Student: This site mixes greasy leucines and phenylalanines with charged arginines and exposed loop backbone. How does one small binder satisfy all three kinds of chemistry?

The target is the EGF-like domain of human hyaluronidase-1: GALLCSQALCSGHGRCVRRTSHPKALLLLNPASFSIQLTPGGGPLSLRGALSLEDQAQMAVEFKCRCYPGWQAPWCE

The starting minibinder, 89 residues long, is: GPEYPATLEAYYDAKNDRYKVTIRDVDTGRIVGIVYIEKSGKVTIEFEGEKPVTVYVKDPDNFLHKLILQAEVPPEQRFSPETILKLIN

Computed backbone of the complex, before any changes:
Amino acid sequence: GALLCSQALCSGHGRCVRRTSHPKALLLLNPASFSIQLTPGGGPLSLRGALSLEDQAQMAVEFKCRCYPGWQAPWCE
Amino acid sequence: GPEYPATLEAYYDAKNDRYKVTIRDVDTGRIVGIVYIEKSGKVTIEFEGEKPVTVYVKDPDNFLHKLILQAEVPPEQRFSPETILKLIN
């Protein structure tokens, strides 16, 4: 879940947190950047792909970083 | 109705030829909702304590993608039948 946002926005050294407590709408990422990997006989689905630059920019609008100790705001570098 | 901060777990149910996405509340660890997505476009949304909602979507694969991509964002996203229905448009 939150690992992708932390790696993309917070250099992997912080937690992504939403900038505001509302609106409570779901974030709409571009599905064209990902494909779903199926197990032919059934089972868990996985995603393959990476965030587009546009989706990374949208994450920066909606989320901010809460950096771990020793890492510097705003992007935990 | 209530909205849940949750994780999503997505499965392909080969026996019924449909996708099943479970919605698990991050605070309690309980499954609070299930979304079934059939290749025909039939989507059924079931949340604890609420009547099932059935809708038809033109592109079930696109809807599935939008829904399971929510698992790649922070758990502060909140899930309910209403917020999930917004993904259809």

Tutor: We can compare each variant with its parent, the best design so far. All the structures and binding effects here are computed rather than measured.

Student: Does predicted binding rise after N62A+H65I?

Tutor: Yes, it rises sharply, and this variant becomes the parent. The starting design has no reliably modelled placement on the target. Now, on the binder's first helix, A62 rests against target P31, while I65 nestles among target P31, F34, I36 and L47. Nonpolar side chains probably suit this patch because burying polar groups without partners is costly. The changes come together, so neither gets sole credit.

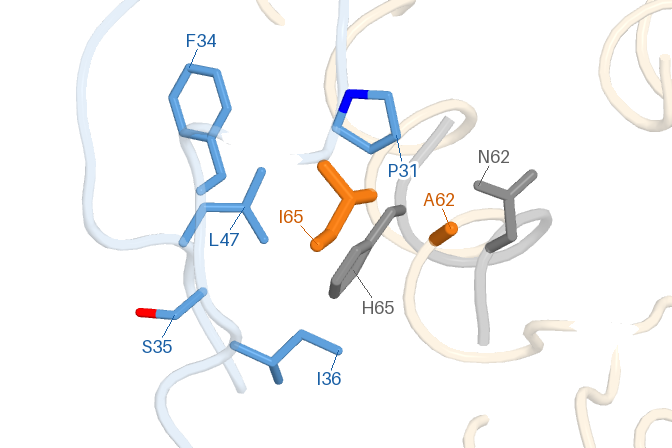
N62A+H65I near target P31, F34, S35, I36 and L47, with old side chains gray, new ones orange and target residues blue. In every panel, a dashed line is a polar contact in that particular model; the discussion ignores those that don't recur across predictions.

Student: Is P74D a gain or a loss, in your view?

Tutor: A predicted gain, and it is carried forward. The proline, in the loop after that helix, only grazes target A2, C16 and F63. Aspartate lies against F63 and forms a salt bridge with target R18, a charge pairing that plausibly explains the improvement. Nearby, binder E72 gains a backbone hydrogen bond with target L4, and binder V73 shifts from target L27 and F63 onto L4.

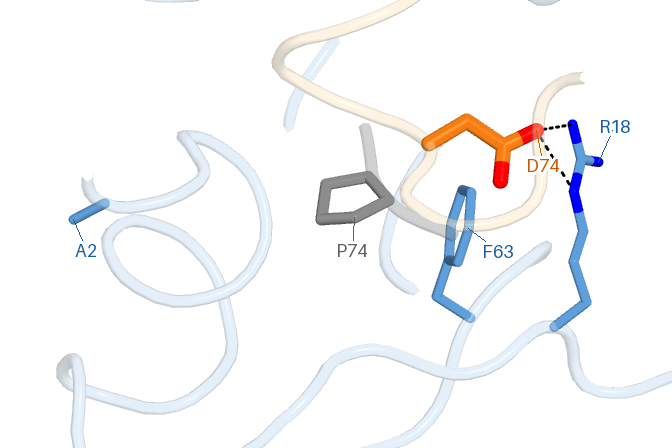
P74D with target A2, R18 and F63.

Student: Explain briefly how V26R changes binding.

Tutor: It leaves predicted binding about as is, so the parent stays. Neither valine nor arginine makes lasting contact with the target from this loop position.

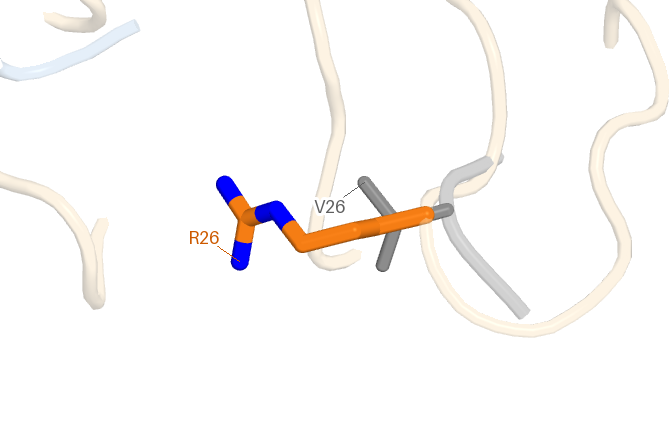
V26R, with no target residue close enough to draw.

Student: Does binding rise after R78K?

Tutor: No, the prediction stays flat, and the change is dropped. The swap preserves a positive charge in a loop, and neither side chain engages the target consistently.

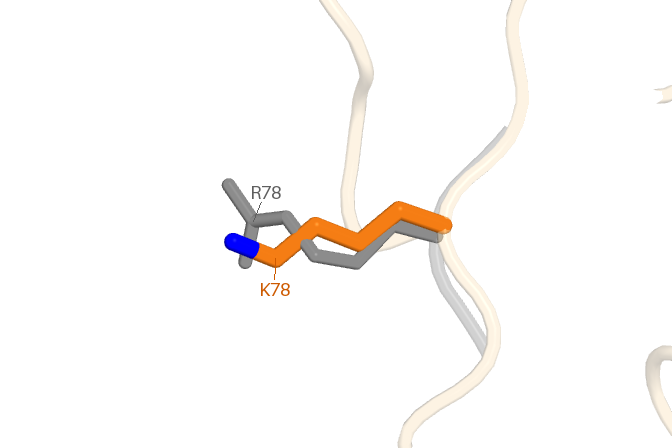
R78K, with no target residue near enough to show.

Student: Would you call Q70F a gain or a loss?

Tutor: A predicted loss, so Q70 stays. From the first helix, glutamine touches target L26 and hydrogen-bonds to the backbone of target L27. Phenylalanine touches both leucines but cannot make that bond, and neighboring contacts rearrange. I infer that the polar link is worth more here than added greasy surface.

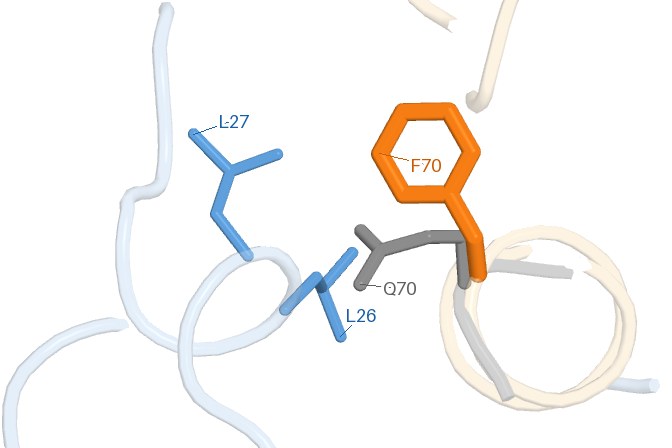
Q70F with target L26 and L27.

Student: What does A14R do to binding?

Tutor: It leaves modelled binding much the same, and the parent stands. The loop alanine sits against target G41, whereas arginine finds no stable partner. That small contact appears dispensable.

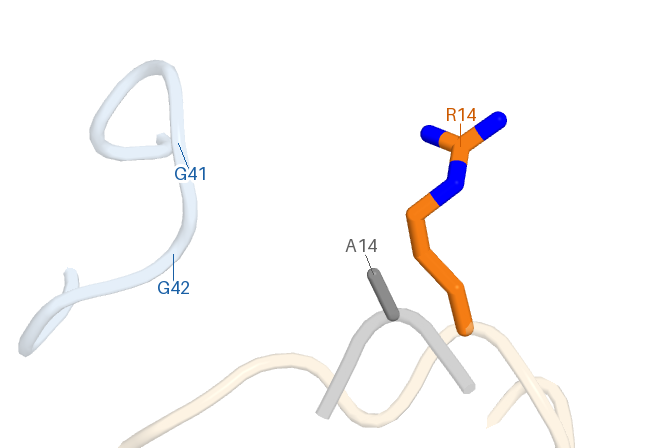
A14R with target G41 and G42.

Student: Tell me whether binding rises after E76D.

Tutor: Yes, it rises slightly in the prediction, giving a new parent. Glutamate in this loop leans on target R18. The shorter aspartate instead forms a salt bridge with target R15, which binder P75 now touches too. The charge is unchanged, so the benefit may come from geometry: binder D74 and D76 each have their own arginine.

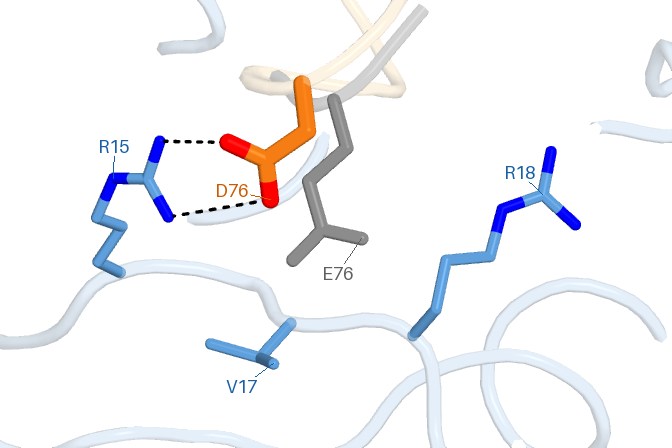
E76D with target R15, V17 and R18.

Student: Is Q70M+D74W a gain or a loss?

Tutor: A large predicted loss, and neither change is kept. Methionine still touches target L26 but gives up the hydrogen bond to target L27. Tryptophan spreads across target R18, P23, A25, L26, L27 and F63, yet forfeits the salt bridge. Broader contact seemingly cannot replace those polar interactions, though the blame cannot be divided between the changes.

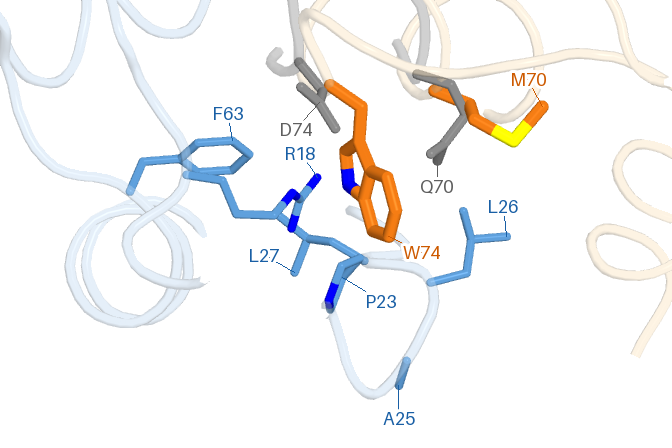
Q70M+D74W with target R18, P23, A25, L26, L27 and F63.

Student: How does E3Y affect binding?

Tutor: Computed binding is about unchanged, so E3 remains. This loop glutamate has no regular partner, while tyrosine hydrogen-bonds to the backbone of target G12 and touches target Y68. The contacts do not explain why no benefit follows.

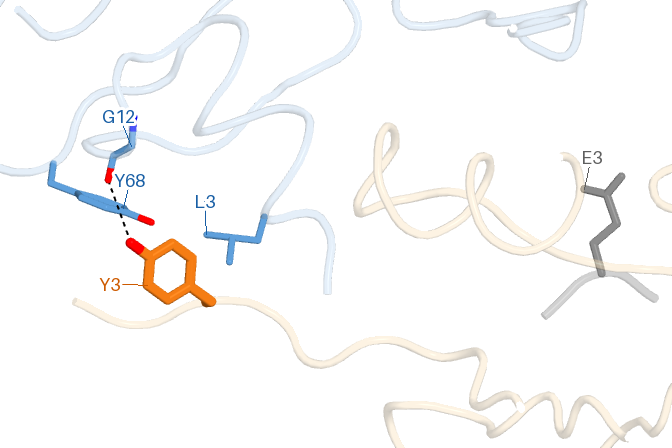
E3Y, with the old binder laid onto the new pose, near target L3, G12 and Y68.

Student: Does binding go up with D61R?

Tutor: No, it is predicted to stay level, and the parent holds. Both side chains meet target I36 from the first helix. Arginine adds a hydrogen bond to the backbone of target F34, but binder Y19 loses contact with I36, perhaps offsetting it.

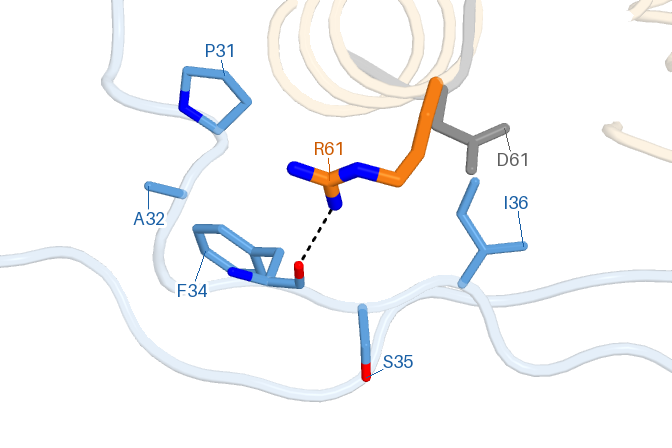
D61R with target P31, A32, F34, S35 and I36.

Student: And Q77I, gain or loss?

Tutor: Seemingly neither; it is a predicted wash and is not kept. Either loop residue merely brushes target L26. The salt bridge from binder D76 to target R15 also disappears without clear cost, suggesting that its contribution is modest at most.

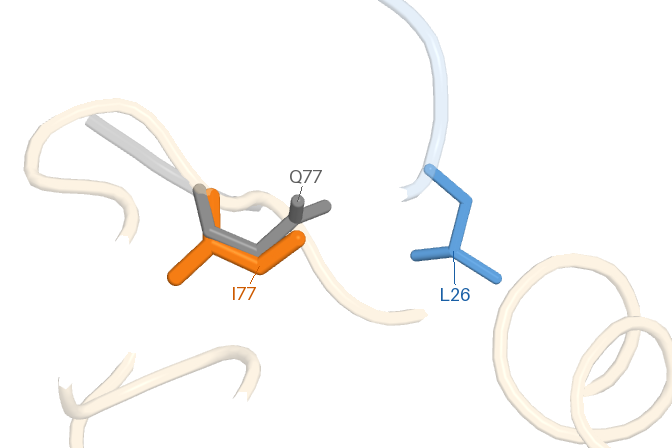
Q77I with target L26.

Student: Explain how P5I+D76E changes binding.

Tutor: It erodes predicted binding slightly, so the parent stays. Binder position 5, in a loop, has no persistent target contact either way. Restoring glutamate at 76 trades the salt bridge with target R15 for simple contact with target R18. This reverses the earlier small gain, making D76E the likelier cause.

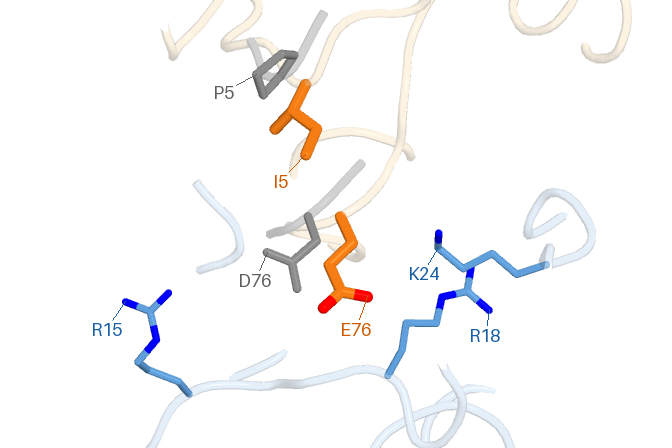
P5I+D76E with target R15, R18 and K24.

Student: Does binding rise after Q70N+E72L?

Tutor: No, it stays flat in the model, and neither helix change is adopted. Asparagine, an amide like glutamine, preserves the hydrogen bond to target L27, which fits the idea that this bond matters. Leucine keeps binder E72's contact with target L4, but the backbone hydrogen bonds with target L4 and C5 vanish. They may be dispensable, or offset by a new hydrogen bond from binder Q77 to target R18.

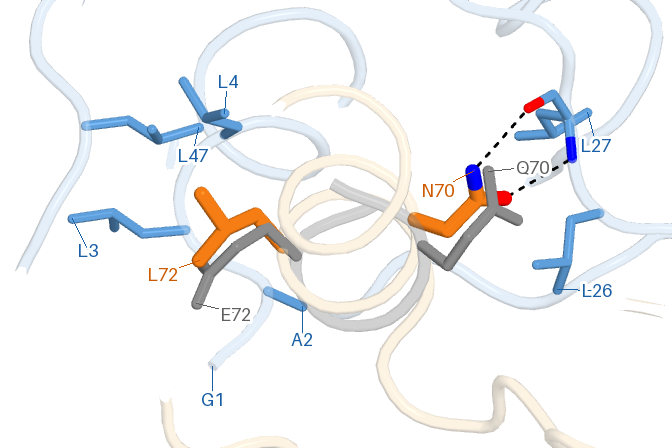
Q70N+E72L with target G1, A2, L3, L4, L26, L27 and L47.

Student: Do you read A10Q as a gain or a loss?

Tutor: Neither, by prediction, so A10 stays. On the binder's first strand, both residues touch target L45 and pair with it backbone to backbone. That bond needs no particular side chain, which may explain the tolerance.

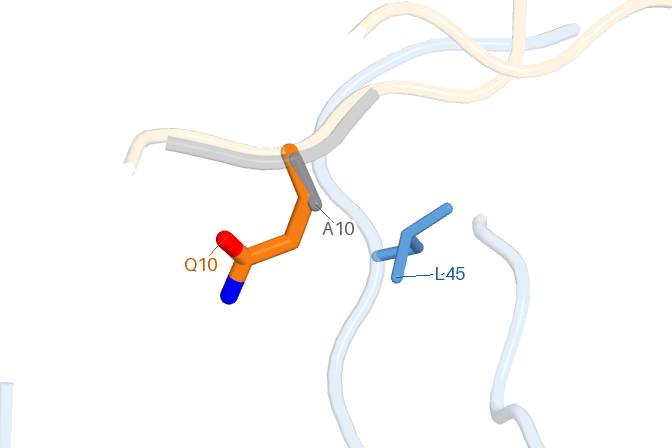
A10Q with target L45.

Student: Which design comes out best overall?

Tutor: The one carrying N62A+H65I+P74D+E76D. It has a confidently modelled interface and is predicted to bind far better than the start.

Its sequence is: GPEYPATLEAYYDAKNDRYKVTIRDVDTGRIVGIVYIEKSGKVTIEFEGEKPVTVYVKDPDAFLIKLILQAEVDPDQRFSPETILKLIN

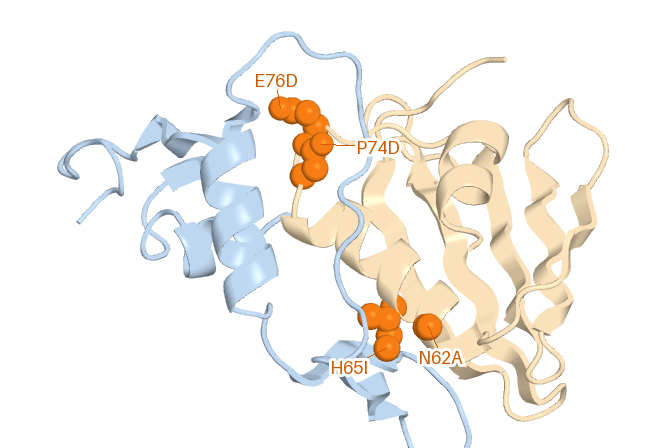
The whole final complex, with the target pale blue, the binder pale orange and side chains that differ from the start as orange spheres.

Student: So what does this target want from a binder?

Tutor: The predictions favor a nonpolar helix face, with small A62 and branched I65 joining L64, I68 and L69 over target L29, P31, F34, I36, L45 and L47. Alongside it, binder A10 and Y12 pair with the backbone of target L45 and G43.

They also favor precise polar partners around that face: an amide at binder position 70 for the backbone of target L27, aspartate at 74 for target R18 and, less strongly, aspartate at 76 for target R15. Avoid trading the polar groups at 70 and 74 for hydrophobic bulk, even when it touches more of the target, and expect little from changing loop positions that scarcely reach it.